# Reshaping an antibody interface against a putative restriction endonuclease

An isoleucine ended the target chain, and in the starting model it lay against a tyrosine and a tryptophan of the antibody. The target was a putative restriction endonuclease from Actinomycetes, possibly a single domain of it, and the binder was an Fv of 233 residues.

Target sequence: MPIHTRRHGRVQGGERDRTLERRCYARAGIPLYLLCDRELETVTLHSEPGSNDYRTVLSVTYGKSLLLPEPFGFELETADLI

Starting antibody: VH: QVQLVQSGAEVKKPGASVKVSCKASGYDIATSALNWMRQAPGQGLEWMGWILFGLGLETYADKFQGRVTFTLDTSISTAYMELSRLRSDDTAVYYCARPGGPGGSRYFDKWGQGTLVTVSS VL: DVVMTQSPLSLPVTLGQPASISCRSSQSLVSASGRNYLHWYLQKPGQSPQLLIYLASNRAWGVPDRFSGSGSGTDFTLKISRVEAEDVGVYYCMQHWYMPYTFGQGTKLEIK

Modelled complex:
């Protein structure tokens, strides 16, 4: 998959665990990493994987659309991801 | 405008499978999740899961895990719900539905017309 | 699973009179930002459900202003200020905060 989606809420998994996971995906060259955070009610897109982490980040709040760049190229409706 | 049009009624025997279609028009089906619900005769609504085709994500309610599969044929903008190993208590009207409005904030704003599936010996 | 409990389950109402439906959640549905992930639907006889109220208090497109929703956390209310014949059907609340998403049992509104 050219994108990995992580959903964060009331389950186990701290900031450190999320950071380690994201960096693993970036090192693997996965183009996009999407974090759905129900505590902050945000959807955060990490893109442009580098050697250790993603180089670009974009966050939107619940109820906003999020542009997914290539290879997707469409506006994602984010209400479903909470 | 946005429409979800479902396939016609089905009669099945216990142990068979059923595949219900949901054809989307008026929007790009990849941009939001398509949810599936069912309603047994004279009873309430039950959520079965959703698929977000644009992200290749799917979620099934635990009750249906292992028996239900959601798929898409992008060439005809049609989603499918397949339920296997049918039992008589799977007799229900099955619905597809999606959110509407900016960012999908109007949750389950659009519903298909429903598909009756009858499971009987 | 989050249990959604509606009251009453049967609601006979005289035309032109108000109606009120209660929905109680076994878990809080309010987020840190104050948003309540609770929606209301009407299923008219022989039809698919239709969205009435989203996020506890927002009317969906085309829904008359005699419908209103209120409540927060675990207790929610749908009110109809003056019942009309077209309001007949089964009303469902649904929570959208915990998976699996769950519906109330339904409240059947009838004109007496």
């Amino acid at each position: 998959m050219p994108i990995h989606t992580r959903r964060h809420g009331r389950v186990q998994g701290g900031e450190r665990d999320r950071t380690l996971e994201r960096r693993c995906y970036a090192r693997a060259g996965i183009p996009l990493y999407l974090l759905c955070d129900r505590e902050l009610e945000t959807v955060t897109l990490h893109s442009e994987p580098g050697s250790n982490d993603y180089r670009t980040v974009l966050s939107v709040t619940y109820g906003k659309s999020l542009l997914l760049p290539e290879p997707f190229g469409f506006e994602l409706e984010t209400a479903d991801l909470i | 405008q946005v429409q979800l049009v479902q396939s016609g009624a089905e009669v099945k025997k216990p142990g068979a499978s059923v595949k219900v279609s949901c054809k989307a028009s008026g929007y790009d089906i990849a941009t939001s999740a398509l949810n599936w619900m069912r309603q047994a005769p004279g009873q309430g609504l039950e959520w079965m899961g959703w698929i977000l085709f644009g992200l290749g994500l799917e979620t099934y309610a635990d009750k249906f895990q292992g028996r239900v599969t959601f798929t898409l044929d992008t060439s005809i903008s049609t989603a499918y719900m397949e339920l296997s190993r049918l039992r008589s208590d799977d007799t229900a009207v099955y619905y597809c539905a999606r959110p509407g409005g900016p960012g999908g904030s109007r949750y389950f704003d659009k519903w298909g017309q429903g598909t009756l599936v009858t499971v009987s010996s | 699973d989050v249990v959604m409990t509606q009251s009453p389950l049967s609601l006979p109402v005289t035309l032109g009179q108000p109606a009120s439906i209660s929905c109680r959640s076994s878990q809080s549905l309010v987020s840190a930002s104050g948003r309540n992930y609770l929606h209301w639907y009407l299923q008219k006889p022989g039809q698919s459900p239709q969205l009435l109220i989203y996020l506890a208090s927002n009317r969906a497109w085309g829904v008359p202003d005699r419908f209103s929703g209120s409540g927060s956390g675990t207790d929610f209310t749908l009110k109809i200020s003056r019942v009309e014949a077209e309001d007949v059907g089964v009303y469902y609340c649904m929570q959208h905060w915990y998976m699996p998403y769950t519906f109330g049992q339904g409240t059947k509104l009838e004109i007496k």

The heavy-chain loops covered a largely hydrophobic patch around target I3, F74, L76 and L81 and reached the acidic E77 and D80. The light-chain loops met target R38, E41, Y62 and the terminal I82. Residues were numbered sequentially along each chain, not by an antibody convention.

All structures and effects on binding were computed estimates, plausible perhaps, but never measured. Each round was compared with the parent sequence, the best design up to that point.

## Round 1: Heavy-chain P102H

The heavy-chain P102H variant brought no predicted gain or loss, and the parent sequence stayed. Neither proline nor histidine at this CDR-H3 position made a steady contact with the target, which probably explained the indifference.

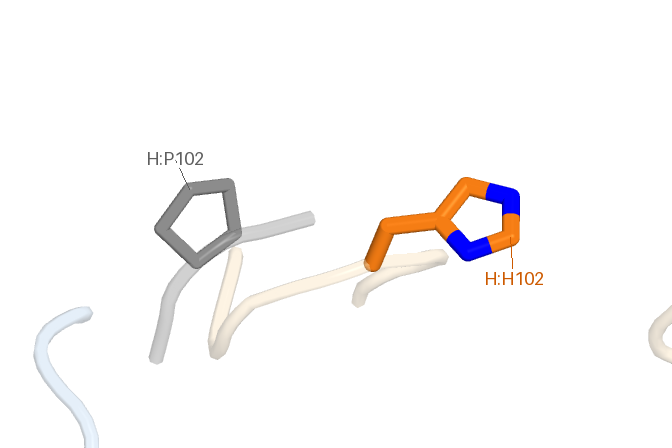
Heavy-chain P102H is overlaid on the new pose, with the old side chain gray, the new one orange and no target residue (otherwise blue) near enough to draw. Each close-up shows one of several predicted models, with close polar atoms joined by dashes; the text follows the consensus of the predictions, so the two can differ.

## Round 2: Heavy-chain G54A

Introduced into the parent sequence, heavy-chain G54A produced a gain in predicted binding and was carried forward. The CDR-H2 glycine had only grazed target F72 and F74, whereas alanine rested against F74. A methyl group beside an aromatic ring offered a plausible way to bury hydrophobic surface with little added bulk.

Elsewhere, light-chain H96 gained contact with target I82, while heavy-chain T31 and S32 lost contacts with target E77, and heavy-chain L52 with target L76.

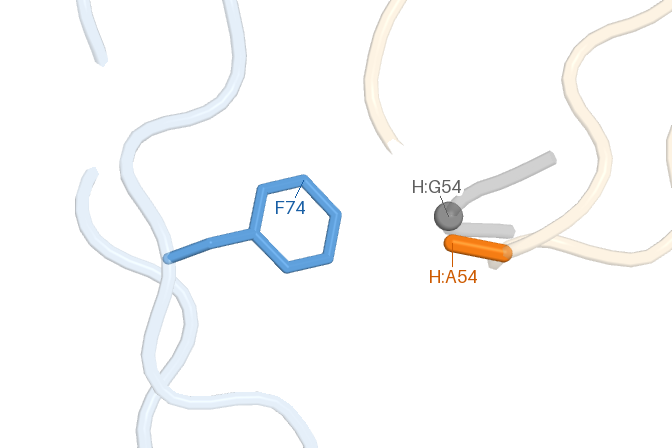
Heavy-chain G54A is shown with target F74.

## Round 3: Heavy-chain L57Y

When introduced into this binder, heavy-chain L57Y greatly impaired predicted binding and was dropped. The CDR-H2 leucine had lain against T5 on a target strand. The variant could not be placed reliably on the target, so crowding by the larger ring was only a possible explanation.

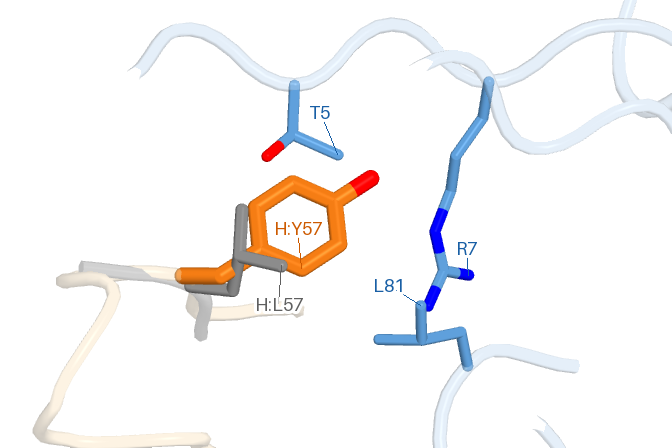
Heavy-chain L57Y is shown with target T5, R7 and L81.

## Round 4: Heavy-chain R106K

Taken alone, the heavy-chain R106K variant was expected to bind about as tightly as the parent sequence, which was retained. The CDR-H3 arginine had merely brushed target G63, and lysine found no steady partner. Exchanging positive side chains here apparently mattered little, although light-chain H96 lost its contact with target I82.

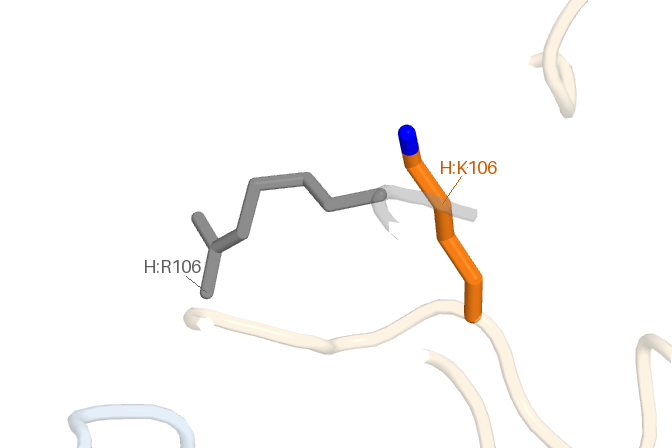
Heavy-chain R106K is overlaid on the new pose, with no target residue near enough to draw.

## Round 5: Heavy-chain L55Y

The heavy-chain L55Y variant showed sharply reduced binding in the prediction and was discarded. This CDR-H2 leucine had nestled against target I3 and L76, an aliphatic side chain among its own kind. No dependable arrangement emerged for the variant. The patch may have been unable to accommodate a longer, rigid side chain with a polar tip.

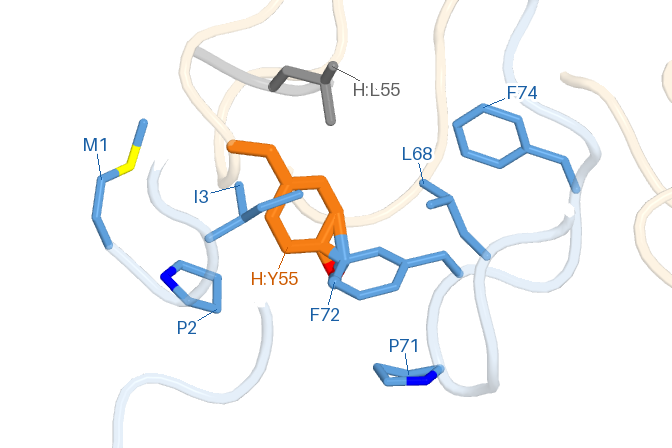
Heavy-chain L55Y is shown with target residues including I3, L68, F72 and F74.

## Round 6: Heavy-chain Y107F + light-chain H96R+W97R

Heavy-chain Y107F + light-chain H96R+W97R gave neither gain nor loss in computed binding and was not adopted. Heavy-chain position 107 had no steady contact before or after. In CDR-L3, H96 had touched target I82, and W97 had engaged target R38 and I82.

The antibody shifted in the variant. Light-chain R96 formed a salt bridge with target D80, light-chain R97 formed one with target E41, and both hydrogen-bonded to target Y62. Charge pairing seemed to compensate for the lost contacts without surpassing them.

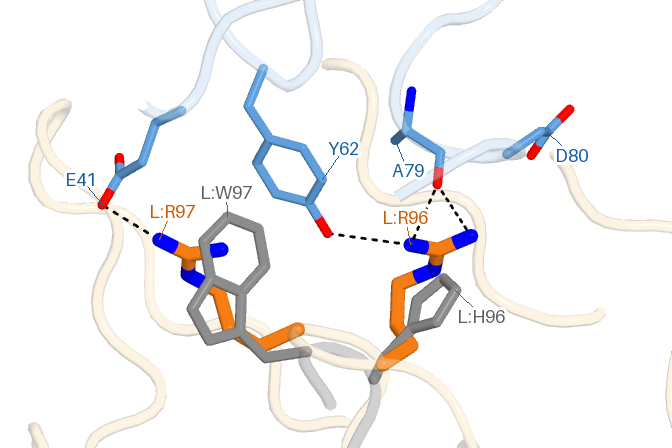
Light-chain H96R+W97R is overlaid on the new pose with target E41, Y62, A79 and D80.

## Round 7: Heavy-chain G101A+S105G + light-chain R35S

Introduced into the parent sequence, heavy-chain G101A+S105G + light-chain R35S produced a large gain in predicted binding, and all three substitutions joined G54A. Their own contacts did not explain it. Heavy-chain A101 only grazed target E77, heavy-chain position 105 still had no steady partner, and light-chain R35S gave up a salt bridge to target E41 and a hydrogen bond to the target Y62 backbone.

The new contacts lay elsewhere: heavy-chain W50 met target L81, heavy-chain P102 met target E75, and the heavy-chain G103 backbone hydrogen-bonded to target E77. CDR-H3 may have settled more favorably as CDR-L1 loosened its hold on E41, but no single substitution could be credited.

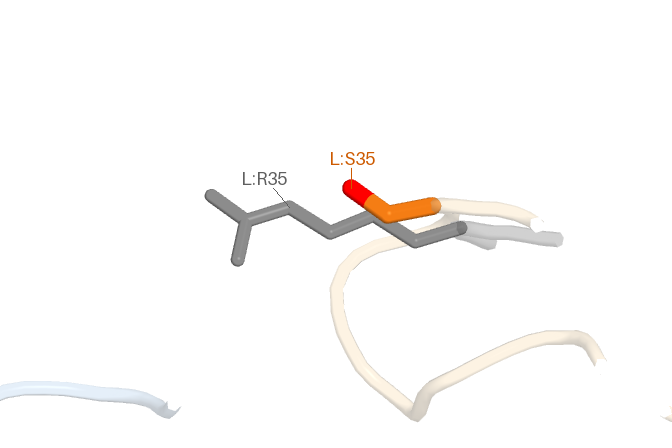
Light-chain R35S is overlaid on the new pose, with no target residue near enough to draw.

## Round 8: Heavy-chain L57E+A101K + light-chain S33R

When introduced into this binder, heavy-chain L57E+A101K + light-chain S33R severely impaired modelled binding and was rejected. Heavy-chain E57 kept the contact with target T5 and added a salt bridge to target R7, while light-chain R33 paired with target E41. Heavy-chain K101, like alanine, only skimmed target E77.

Meanwhile, hydrogen bonds from heavy-chain T59 to target R7 and heavy-chain Y107 to target D80 disappeared. The new salt bridges perhaps could not repay those losses and the cost of stripping water from charged groups.

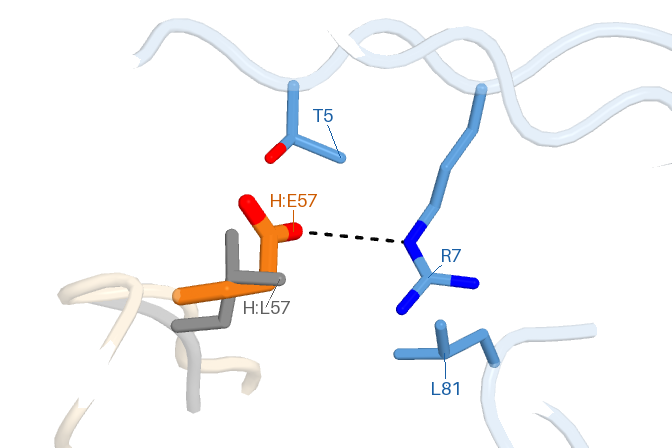
Heavy-chain L57E is shown with target T5, R7 and L81.

## Round 9: Heavy-chain L52K + light-chain S31F+Y101F

The heavy-chain L52K + light-chain S31F+Y101F variant was expected to bind far less tightly than the parent sequence and was dropped. Heavy-chain L52 had sat loosely beside target L76, D80 and L81, light-chain S31 had brushed target E41, and light-chain Y101 had hydrogen-bonded to the target I82 backbone.

The variant's placement was uncertain. A charge near target leucines and the loss of the tyrosine hydroxyl were both plausible liabilities, but neither was isolated.

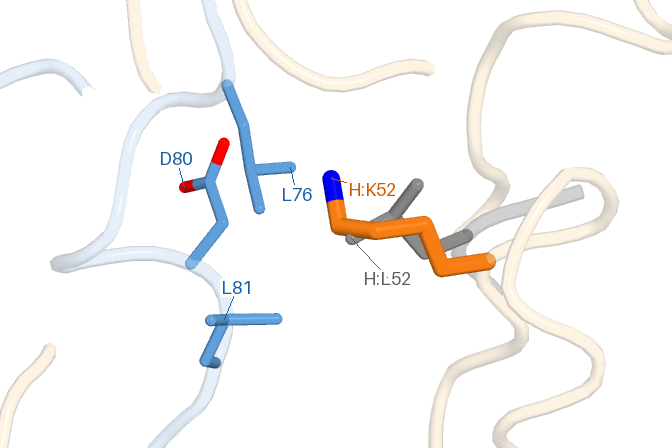
Heavy-chain L52K is shown with target L76, D80 and L81.

## Round 10: Heavy-chain A101G+P102G+G103D

The heavy-chain A101G+P102G+G103D variant showed much weaker predicted binding and was set aside. Loop position 101 remained marginal. G102 replaced proline's packing against target E75 and E77 with a backbone hydrogen bond to E77, while D103 lost the bond that glycine had made there. Extra glycines may have loosened CDR-H3, and aspartate may have been unwelcome near the target's glutamates.

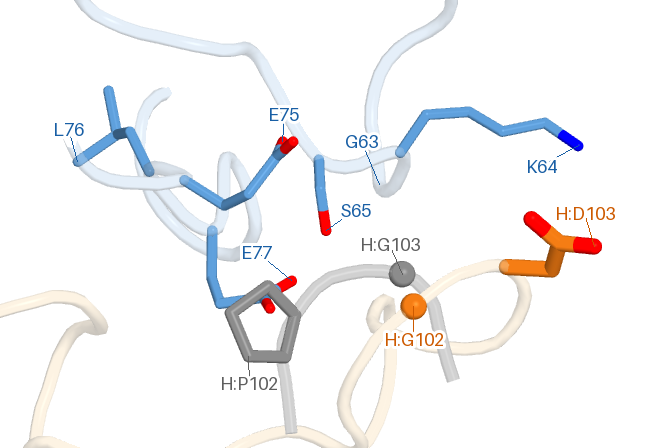
Heavy-chain P102G+G103D is shown with target residues including G63, E75 and E77.

## Round 11: Heavy-chain T31R+P102A + light-chain H96R

Heavy-chain T31R+P102A + light-chain H96R was a variant to drop, predicted to bind worse. Heavy-chain R31 preserved the contact with target F74, but heavy-chain A102 lost proline's contacts with target E75 and E77. Light-chain H96 had hydrogen-bonded to the target A79 backbone and lain against A79 and I82. Arginine only brushed that region, without the salt bridge seen in round 6. Either loss could have contributed.

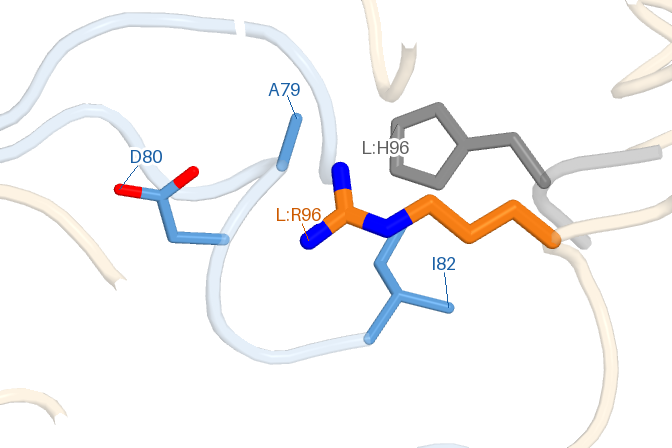
Light-chain H96R is shown with target A79, D80 and I82.

## Round 12: Heavy-chain Y107I

Introduced into the parent sequence, heavy-chain Y107I produced a loss in predicted binding and was not kept. In this parent, the tyrosine lay against target A79 and D80 and hydrogen-bonded to D80. Isoleucine, shorter and without a polar group, retained only the A79 contact. Losing D80 probably mattered, and new CDR-H3 contacts with target E77 and G63 did not make up the difference.

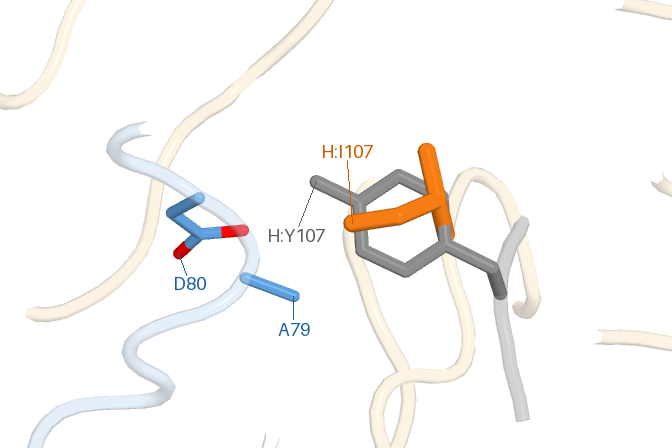
Heavy-chain Y107I is shown with target A79 and D80.

## Round 13: Heavy-chain T31R

When introduced by itself, heavy-chain T31R greatly impaired computed binding and was rejected. Both threonine and arginine at this CDR-H1 position touched target F74, so the local contact did not explain the result. Heavy-chain W50, P102 and G103 lost the contacts gained in round 7, suggesting that the long, charged side chain disturbed the wider fit. The milder loss in round 11 indicated that its cost depended on the accompanying substitutions.

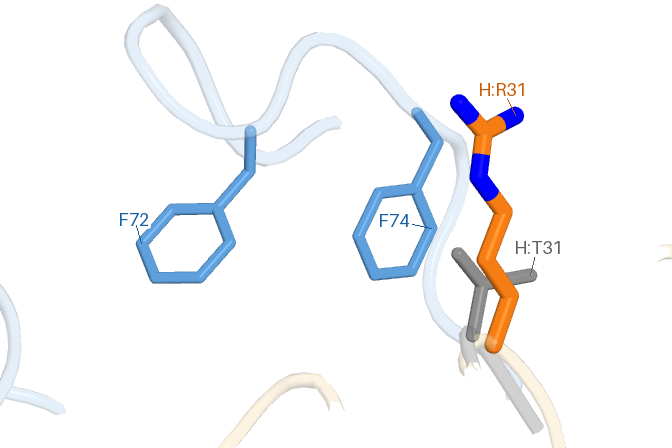
Heavy-chain T31R is shown with target F72 and F74.

## Round 14: Light-chain W97V

Taken alone, the light-chain W97V variant was expected to bind much less tightly than the parent sequence and was discarded. Tryptophan had spanned target R38, E41, Y62 and I82, with a backbone hydrogen bond to R38. Valine scarcely reached I82, and heavy-chain contacts with target E75 and E77 also vanished. A small branched side chain apparently could not cover so broad a surface.

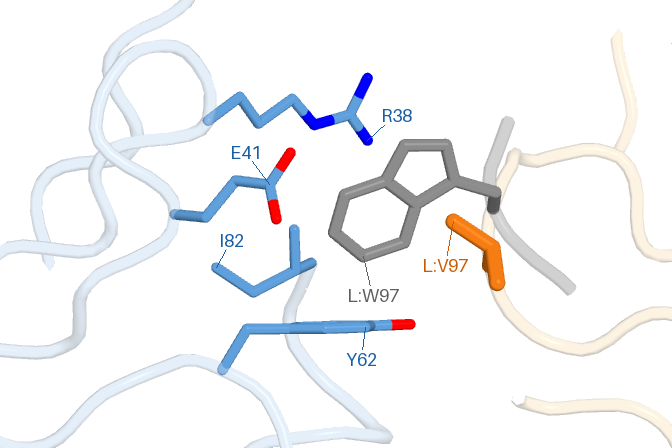
Light-chain W97V is shown with target R38, E41, Y62 and I82.

## Round 15: Light-chain A32S+H96E+W97Y

The light-chain A32S+H96E+W97Y variant showed greatly reduced predicted binding and was dropped. The backbone of light-chain A32 had bonded to target E41, while light-chain H96 and W97 had both met target I82. No trustworthy complex emerged. Glutamate near target D80 and a smaller ring at position 97 were possible causes that could not be separated.

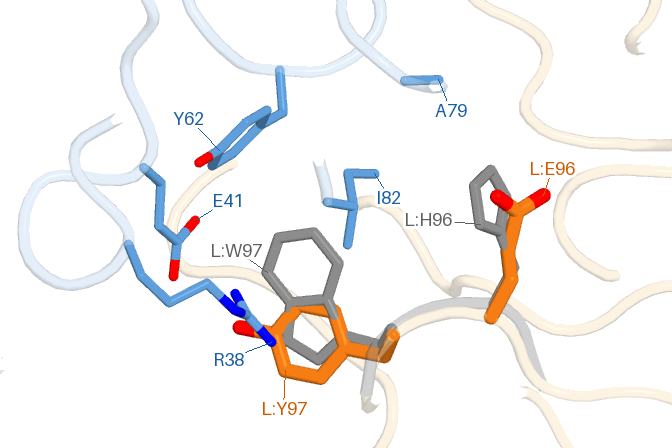
Light-chain H96E+W97Y is laid onto the parent's pose with target R38, E41, Y62, A79 and I82.

## Round 16: Heavy-chain Y107H + light-chain S31N+Y98Q

Heavy-chain Y107H + light-chain S31N+Y98Q was predicted to bind far worse and was not adopted. Light-chain positions 31 and 98 stayed in slight contact with target E41 and R38, respectively. Heavy-chain H107 lost tyrosine's hold on target A79 and D80. That was the likeliest cause, consistent with round 12, although the light-chain substitutions could not be excluded.

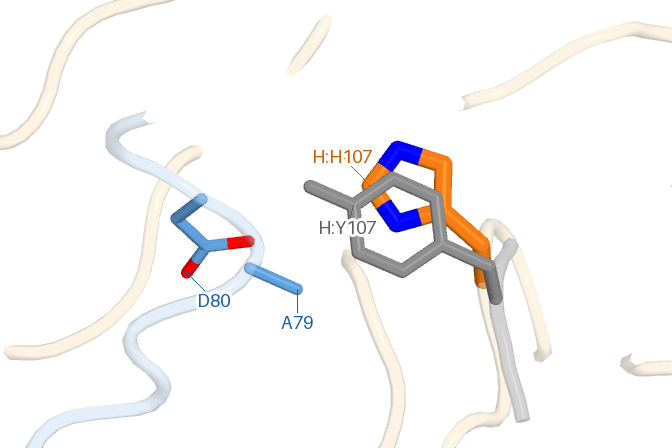
Heavy-chain Y107H is shown with target A79 and D80.

## Round 17: Heavy-chain A54M+T59Y + light-chain H96D

Introduced into the parent sequence, heavy-chain A54M+T59Y + light-chain H96D produced a large loss in modelled binding and was rejected. Heavy-chain A54 had touched target F74, heavy-chain T59 had hydrogen-bonded to target R7, and light-chain H96 had bonded to the target A79 backbone. The variant could not be positioned with confidence, leaving CDR-H2 crowding and repulsion from target D80 as conjectures.

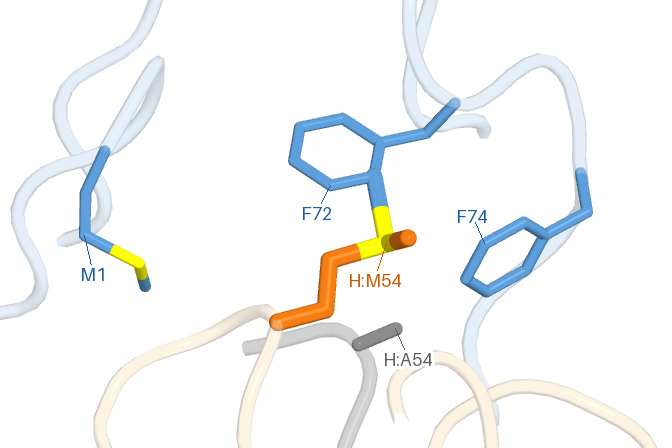
Heavy-chain A54M is shown with target M1, F72 and F74.

## The final design and what the target favored

The best design carried heavy-chain G54A+G101A+S105G + light-chain R35S. It was predicted to bind far better than the starting antibody, with a confidently modelled interface.

Final antibody: VH: QVQLVQSGAEVKKPGASVKVSCKASGYDIATSALNWMRQAPGQGLEWMGWILFALGLETYADKFQGRVTFTLDTSISTAYMELSRLRSDDTAVYYCARPGAPGGGRYFDKWGQGTLVTVSS VL: DVVMTQSPLSLPVTLGQPASISCRSSQSLVSASGSNYLHWYLQKPGQSPQLLIYLASNRAWGVPDRFSGSGSGTDFTLKISRVEAEDVGVYYCMQHWYMPYTFGQGTKLEIK

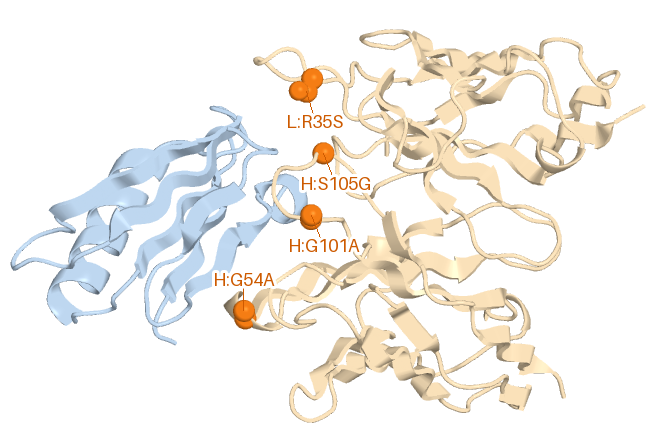
The final complex is shown with the target pale blue, the antibody pale orange and the substituted side chains as orange spheres.

On the hydrophobic strands, the predictions favored compact or aliphatic heavy-chain side chains: T31 and A54 against target F74, L55 against target I3 and L76, and L57 against target T5. Beside target E75 and E77, they favored a CDR-H3 that presented P102 and the backbone of G103.

Around the target's final residues, they favored rings that combined packing with hydrogen bonding. Heavy-chain Y107 engaged target A79 and D80, while light-chain Y37, H96, W97 and Y101 surrounded target I82. Light-chain position 97 appeared to need a large side chain, with arginine tolerated in one combination that shifted the pose.

The clearest substitutions to avoid were tyrosine at heavy-chain 55 or 57, arginine at heavy-chain 31, isoleucine at heavy-chain 107 and valine at light-chain 97. Acidic residues at light-chain 96 or heavy-chain 103 were suspect, though tried only in combinations. No variant that added salt bridges improved predicted binding, so this site seemed to reward close fit by uncharged side chains more than added charge.